Student: What surface does the binder cover? The target is a bacterial polymerase nucleotidyl transferase domain-containing protein, and the binder is a 91-residue minibinder.

Target: MKVNGTLAISDGALEAFCRKWKIQEFALFGSVLRDDFGPDSDVDVLVSFQPGAEWDLFDVVDMQNELATVFGRKVDLFDRGAVEQSRNPFRRRGILRNARVVYARG

Starting binder: NPNRISEELKEEALEIIEDMKEEAEKRYKGEELKDLLKLVRDLERAVKQGDKEMVIKFYEVWSTNYEDDEIYDVIKKGGKEIVEKVKKQNQ

Co-folded model of the target and the binder:
Amino acid sequence: MKVNGTLAISDGALEAFCRKWKIQEFALFGSVLRDDFGPDSDVDVLVSFQPGAEWDLFDVVDMQNELATVFGRKVDLFDRGAVEQSRNPFRRRGILRNARVVYARG
Amino acid sequence: NPNRISEELKEEALEIIEDMKEEAEKRYKGEELKDLLKLVRDLERAVKQGDKEMVIKFYEVWSTNYEDDEIYDVIKKGGKEIVEKVKKQNQ
């Protein structure tokens, strides 16, 4: 799929990643969705996991490394549950309102 | 291996980790305490493995996901101190 004017990713690679890591929804947000996305920009992703998925920080780092291969640059992975618990309403709204879902299970 | 944490630094980091656990236990109970201790124990495992890059990446994940969450303030200082120490090891 084309993400923006300069970035495209394999739908198959994204689907394989989401199935492996039991992802319910995978969304993009931040500069990757805007015109100020540049060659040095990180990709911000927002994920929710299926019920029962329990991942530790080693797993999260593995996910970010695999996504870096998919996107061709550094990826910062945000857990939707953690974002929803943020005490900063501007962070919560800025992420959740502006996320574009690109994969959803079922 | 330049990615290895020295034994001396590992001992220092593990002392900081014990302080973090004690502070979390003073402040929290139940599910909140379990969640905090899981994060701290994951970091502890990376320290025990001597994996410098993993320690740094764990703190980045904490910052990405929990930076503005008051429940995690109790472990932020210790995590930052450990990361600063591991970054300085070969300077």
């Amino acid at each position: 799929m084309k993400v923006n004017g300069t970035l495209a990713i394999s739908d198959g690679a994204l689907e394989a990643f989401c199935r492996k890591w039991k992802i319910q929804e995978f969304a993009l947000f931040g500069s990757v969705l805007r015109d100020d996305f540049g060659p040095d920009s990180d990709v911000d992703v927002l994920v929710s996991f299926q019920p029962g998925a329990e991942w530790d920080l080693f797993d999260v780092v593995d996910m970010q490394n695999e996504l870096a291969t998919v996107f061709g640059r550094k990826v910062d992975l945000f857990d939707r549950g953690a974002v929803e618990q943020s005490r900063n309403p501007f962070r919560r709204r800025g992420i959740l309102r502006n996320a574009r879902v690109v994969y959803a299970r079922g | 291996n330049p990615n290895r944490i020295s034994e001396e630094l590992k001992e220092e980091a593990l002392e900081i980790i014990e302080d973090m656990k004690e502070e979390a236990e003073k402040r929290y109970k139940g599910e909140e305490l379990k969640d905090l201790l899981k994060l701290v124990r994951d970091l502890e495992r990376a320290v025990k493995q001597g994996d410098k890059e993993m320690v740094i990446k764990f703190y980045e994940v904490w910052s990405t996901n929990y930076e503005d969450d008051e429940i995690y303030d109790v472990i932020k200082k210790g995590g930052k101190e450990i990361v600063e120490k591991v970054k300085k090891q070969n300077q």

Tutor: It covers a greasy helical patch made of the target's Leu57, Phe58, Val60 and Val61, a neighbouring strand from Leu77 to Asp79, and a more polar stretch around Arg87, Asn88 and Arg91. The binder meets these with its second and third helices and the loop that follows. All the structures and binding effects here come from computation, not measurement.

Student: What happens with glutamate in place of the binder's Asp42, valine in place of Ala46 and glycine in place of Lys57?

Tutor: This mutant comes out far behind the starting design in the prediction. In the second helix, Asp42 originally hydrogen-bonds to the backbone of the target's Leu57, and Ala46 grazes the target's Phe58. Lys57, in the third, rests against the target's Val61. The mutant has no reliable placement, so its contacts are unknown. Glycine may weaken the helix, but any of the edits could be responsible.

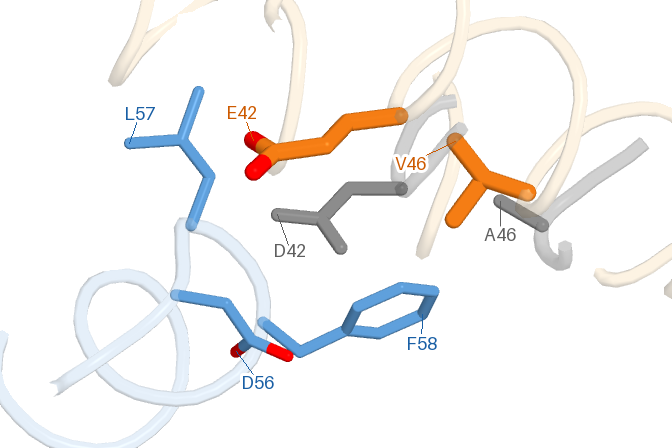
Glutamate in place of Asp42 and valine in place of Ala46, with old side chains gray, new ones orange and the target's Asp56, Leu57 and Phe58 blue. Throughout, dashed lines are the polar contacts of just the one model drawn; the text goes by what most predictions agree on, which may be fewer bonds.

Student: What about methionine in place of Ala46, with serine in place of the binder's Val61?

Tutor: The pair is expected to hurt badly. The binder's Val61, in the third helix, normally sits against the target's Leu57 and Val60. Again the model cannot place the mutant with confidence. Small, polar serine may cover that greasy surface poorly, or methionine may crowd the target's Phe58.

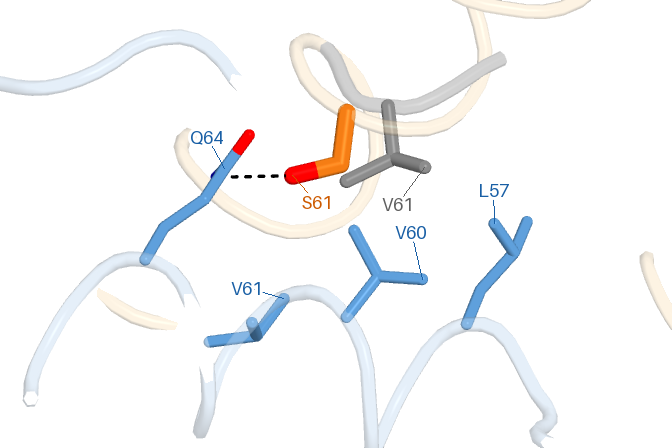
Serine in place of the binder's Val61, with the target's Leu57, Val60, Val61 and Gln64.

Student: And aspartate in place of Glu60, in the third helix?

Tutor: That is predicted to be neutral, so the starting design stays. Glu60 only brushes the target's Lys74, and the shorter aspartate makes no lasting contact, which suggests there is little to lose here.

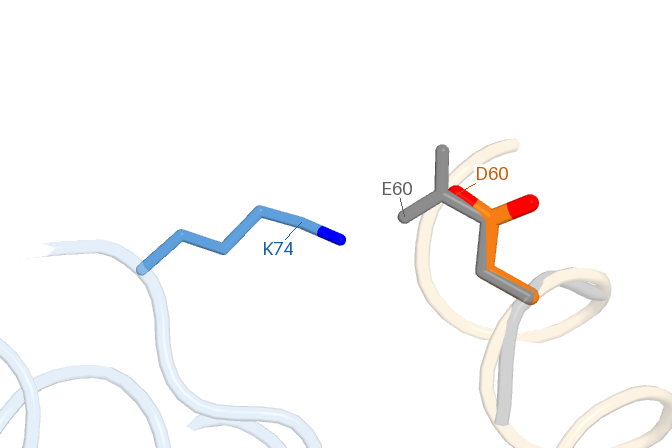
Aspartate in place of Glu60, with the target's Lys74.

Student: How does the binder fare with phenylalanine in place of Met54 and tyrosine in place of Asp68?

Tutor: It is predicted to bind much more weakly. Met54, in the third helix, touches the target's Phe58 and Val61, whereas phenylalanine reaches only Phe58. In the loop, tyrosine trades Asp68's hydrogen bond to the target's Asn88 for packing against Phe78, Ala82, Ser86 and Arg91. The binder's Leu39 also leaves the target's Leu57. The rings may disturb the overall fit despite the new contacts.

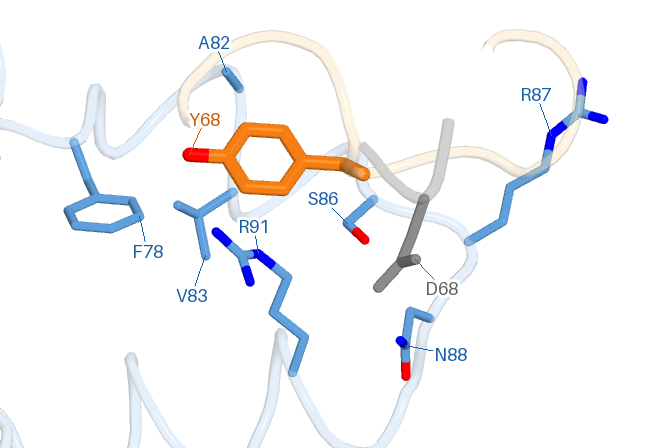
Tyrosine in place of Asp68, with the target's Phe78, Ala82, Val83, Ser86, Arg87, Asn88 and Arg91.

Student: Suppose the binder has aspartate in place of Asn65 and glutamine in place of Glu70.

Tutor: The prediction puts it far behind. The binder's Asn65, at the end of the third helix, hydrogen-bonds to the backbone of the target's Leu77 and Asp79, while Glu70 in the loop forms a salt bridge with the target's Arg87. No dependable arrangement emerges for the mutant. Aspartate lacks asparagine's hydrogen-bond donor and glutamine lacks glutamate's charge, so either could matter.

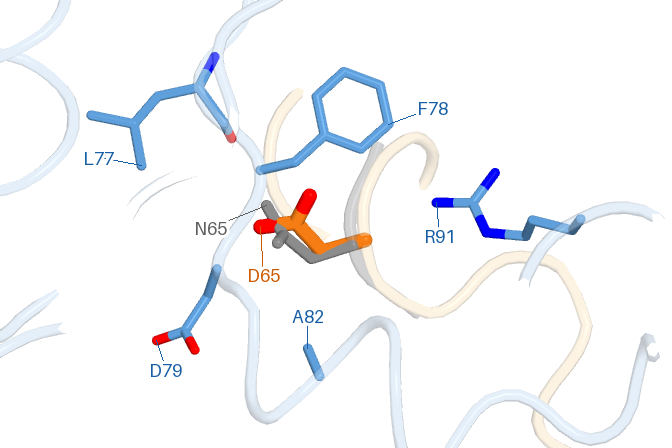
Aspartate in place of the binder's Asn65, laid onto the earlier design's pose, with the target's Leu77, Phe78, Asp79, Ala82 and Arg91.

Student: What of lysine in place of Arg45, glutamate in place of Lys57 and leucine in place of Glu67?

Tutor: Together they are predicted to be strongly deleterious. Lysine, in the second helix, keeps Arg45's contact with the target's Phe58 but loses its salt bridge to Asp56. Position 57 still touches the target's Val61, and loop position 67 has no steady partner either way. The binder's Trp62 also loses the target's Leu57, and Glu70 loses Arg87. The cost cannot be assigned to one edit.

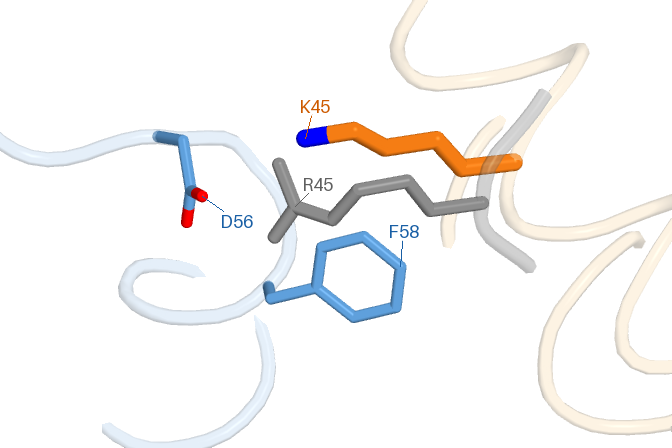
Lysine in place of Arg45, with the target's Asp56 and Phe58.

Student: What does valine in place of the binder's Phe58 do?

Tutor: It comes out ahead in the prediction and becomes the best design so far. The old ring, on the third helix, touches the target's Leu57, Phe58 and Val61, and valine keeps the first two. The binder's Ala46 now settles against the target's Phe58, and Asp68 gains a salt bridge to Arg91, though Lys38 loses a hydrogen bond to the target's Trp55 backbone. A smaller hydrophobic side chain may let the surfaces sit closer.

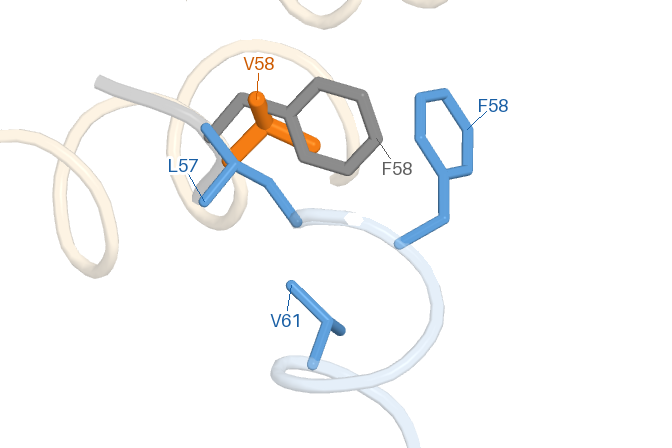
Valine in place of the binder's Phe58, with the target's Leu57, Phe58 and Val61.

Student: Building on that, what about glutamine in place of the binder's Asn65?

Tutor: This edit alone is expected to hurt severely. Asparagine's hydrogen bonds to the backbone of the target's Leu77 and Asp79 disappear, leaving a bond from the binder's backbone to the target's Arg91. Glutamine carries the same amide on a longer arm, so precise reach seems to matter.

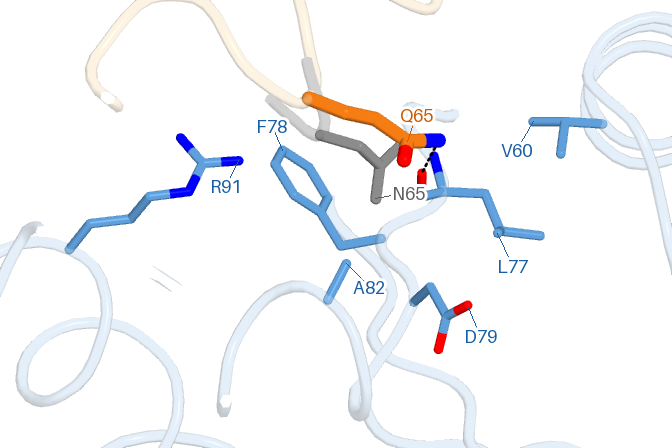
Glutamine in place of the binder's Asn65, with the target's Val60, Leu77, Phe78, Asp79, Ala82 and Arg91.

Student: And glutamine in place of the binder's Val61?

Tutor: Much weaker binding is predicted. Valine here rests on the target's Val60. Glutamine keeps that contact, adds Leu57 and hydrogen-bonds to Gln64, but the binder's Asn65 loses its bond to the target's Leu77 backbone. A longer, polar side chain probably suits this greasy spot poorly and unsettles its neighbour.

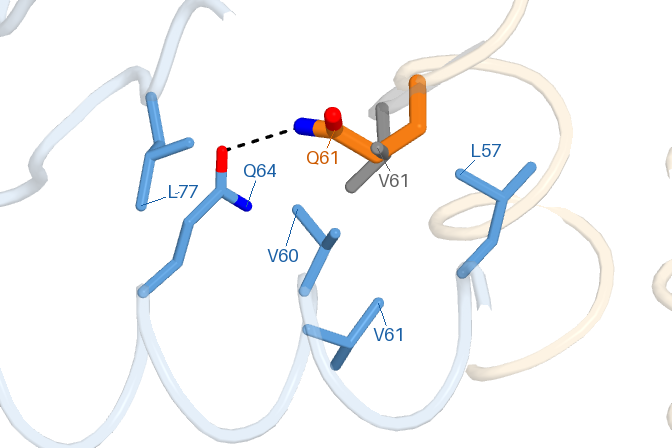
Glutamine in place of the binder's Val61, with the target's Leu57, Val60, Val61, Gln64 and Leu77.

Student: What happens with arginine in place of Glu25 and asparagine in place of Asp69?

Tutor: This mutant is predicted to bind more tightly, and both edits carry forward. Position 25, in the first helix, has no steady target contact before or after. In the loop, Asp69 only skims the target's Gln85 and Ser86, whereas asparagine lies against Gln85 and hydrogen-bonds to the Ser86 backbone. The binder's Asp68 and Asp73 also gain contacts with the target's Arg87. A better-seated loop is plausible, though neither edit is tested alone.

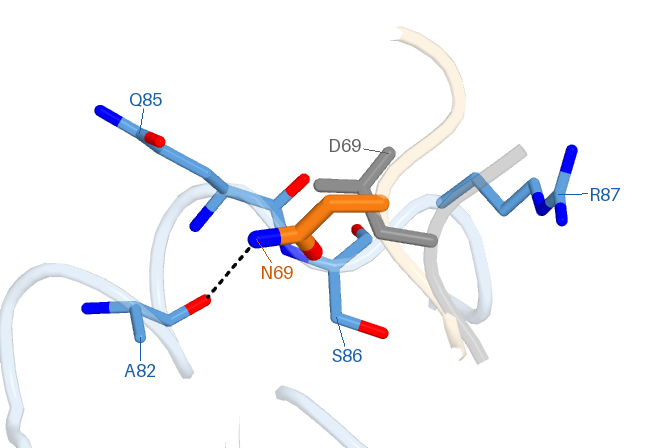
Asparagine in place of Asp69, with the target's Ala82, Gln85, Ser86 and Arg87.

Student: How about glutamate in place of Asp51?

Tutor: The prediction is essentially unchanged, and the edit is not kept. This position, in the loop between the binder's second and third helices, keeps its charge and engages the target with neither side chain.

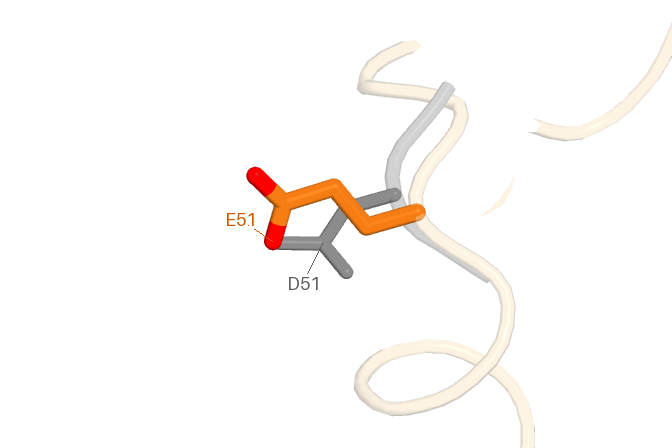
Glutamate in place of Asp51, with no target residue close enough to be drawn.

Student: What about arginine in place of Lys21, isoleucine in place of Trp62 and alanine in place of Lys88?

Tutor: The combination is predicted to be beneficial and becomes the best design so far. The binder's positions 21 and 88, in its first and fourth helices, have no steady target contacts either way. In the third helix, Trp62 by now only grazes the target's Leu57, while isoleucine sits firmly against it. The binder's Glu67 gains a salt bridge to the target's Arg91, and Asp68 bonds to Asn88, although the binder's Val58 and Val61 lose some packing. Isoleucine may fit better, but the credit belongs to the set.

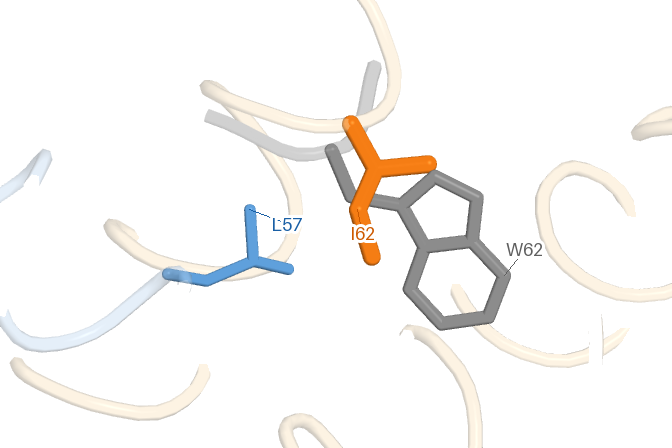
Isoleucine in place of Trp62, with the target's Leu57.

Student: And lysine in place of Leu39, phenylalanine in place of Arg45 and isoleucine in place of Ala46, all in the second helix?

Tutor: They come out far behind in the prediction. Beforehand, Leu39 touches the target's Leu57, Arg45 pairs with Asp56, and both Arg45 and Ala46 meet the target's Phe58. None of the replacements holds a steady contact. The binder shifts, and its Gln49 and Met54 leave that ring too. Charge beside a leucine, or bulk around the ring, could explain this.

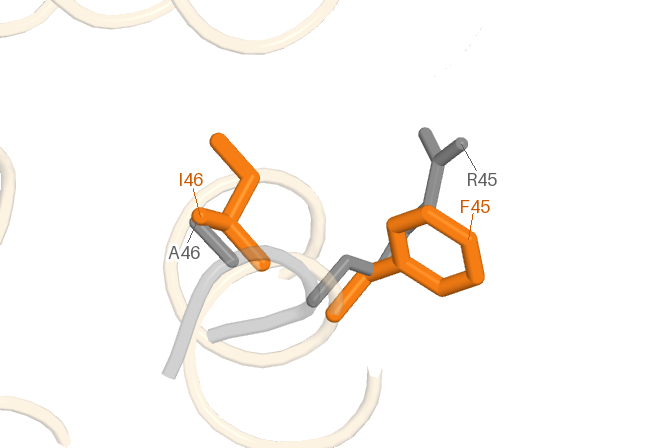
Phenylalanine in place of Arg45 and isoleucine in place of Ala46, with the old binder laid onto the new pose and no target residue close enough to be drawn.

Student: What follows from glutamate in place of Lys57 and leucine in place of Asn69?

Tutor: The pair is expected to hurt, so neither is kept. Glutamate touches the target's Val61 as lysine does, and leucine lies against the target's Gln85, which Asn69 now only brushes. The binder's Ala46 loses the target's Phe58, and Asp68 swaps its bond to Asn88 for contacts with Ser86 and Arg91. These mixed changes do not clearly explain the outcome.

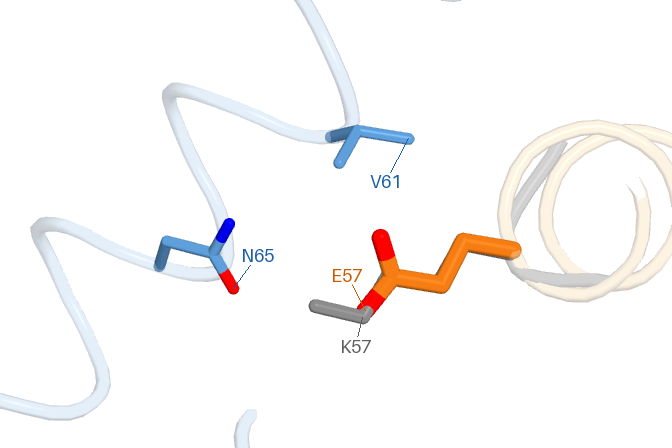
Glutamate in place of Lys57, with the target's Val61 and Asn65.

Student: What about valine in place of Ile71, in the loop?

Tutor: It is predicted to make little difference and is left out. Isoleucine's faint contact with the target's Arg87 disappears, and apparently contributes little.

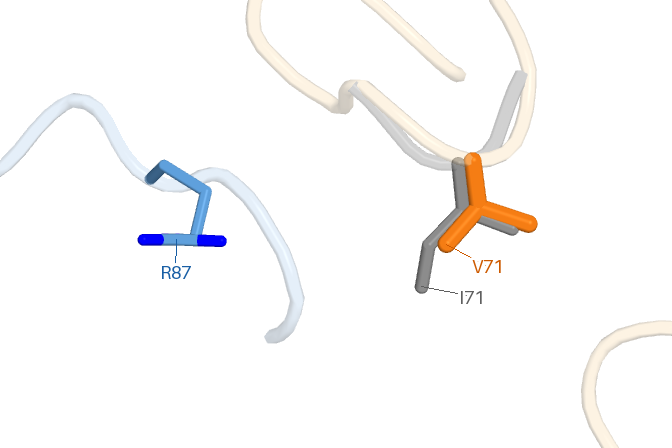
Valine in place of Ile71, with the target's Arg87.

Student: Suppose there is glutamate in place of the binder's Val61 and serine in place of Asp68.

Tutor: That mutant is predicted to bind far more weakly. Glutamate keeps valine's contact with the target's Val60 and adds a hydrogen bond to Gln64, but puts charge on a greasy surface. Serine loses Asp68's bonds to the target's Asn88 and Arg87 backbone, and only skims that region. Both edits plausibly contribute.

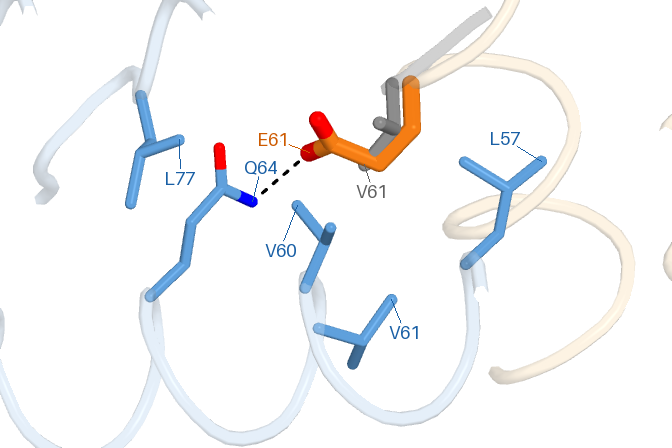
Glutamate in place of the binder's Val61, with the target's Leu57, Val60, Val61, Gln64 and Leu77.

Student: And isoleucine in place of Arg45, with phenylalanine in place of the binder's Val58?

Tutor: This comes out level in the prediction and is not adopted. Isoleucine keeps Arg45's contact with the target's Phe58 but loses the salt bridge to Asp56. The restored ring touches the target's Leu57, Phe58 and Val61, where valine touches just Leu57, while the binder's Ala46 loses its contact. Gains and losses may cancel, and the salt bridge seems dispensable in this setting.

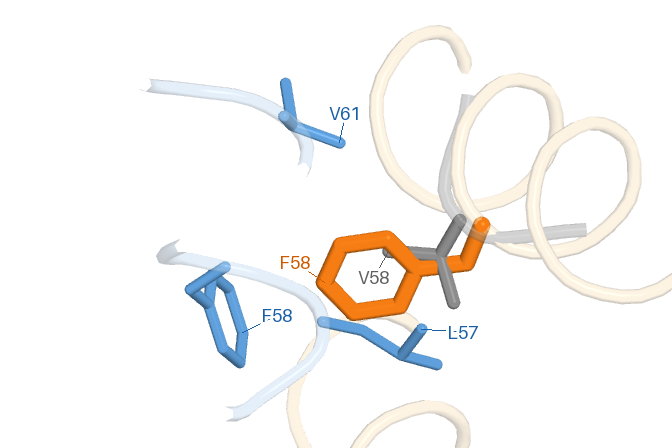
Phenylalanine in place of the binder's Val58, with the target's Leu57, Phe58 and Val61.

Student: Which design is best overall?

Tutor: The one carrying Arg21, Arg25, Val58, Ile62, Asn69 and Ala88. It comes out far ahead of the start in the prediction, with a confidently modelled interface.

Final binder: NPNRISEELKEEALEIIEDMREEARKRYKGEELKDLLKLVRDLERAVKQGDKEMVIKVYEVISTNYEDNEIYDVIKKGGKEIVEKVKAQNQ

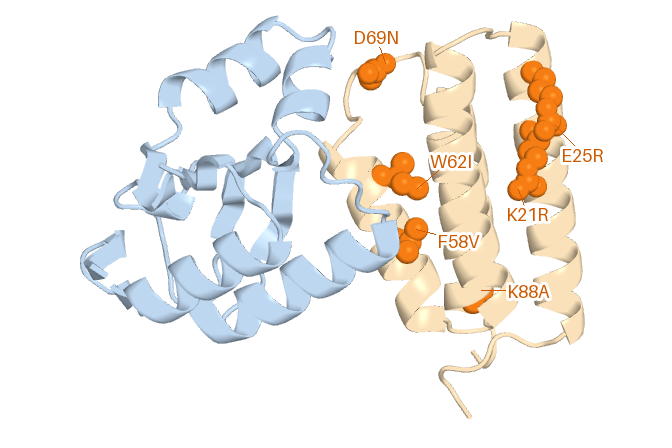
The final complex, with the target pale blue, the binder pale orange and the side chains that differ from the start as orange spheres.

Student: So what does this target want from a binder?

Tutor: The predictions favor hydrophobic cover for the target's Leu57, Phe58, Val60 and Val61, supplied by the binder's Leu39, Ala46, Met54, Val58, Val61 and Ile62. Moderate size suits positions 58 and 62, although a ring at 58 can be tolerated. They favor asparagine at binder position 65, with the reach to bond to the target's strand backbone, and a polar loop whose Glu67, Asp68 and Glu70 meet the target's Arg91, Asn88 and Arg87.

They disfavor polar side chains at binder position 61 and a longer amide at 65, even when new hydrogen bonds appear. Enlarging Ala46 or replacing Lys57 or Asp68 also looks risky, though that evidence comes only from combined edits.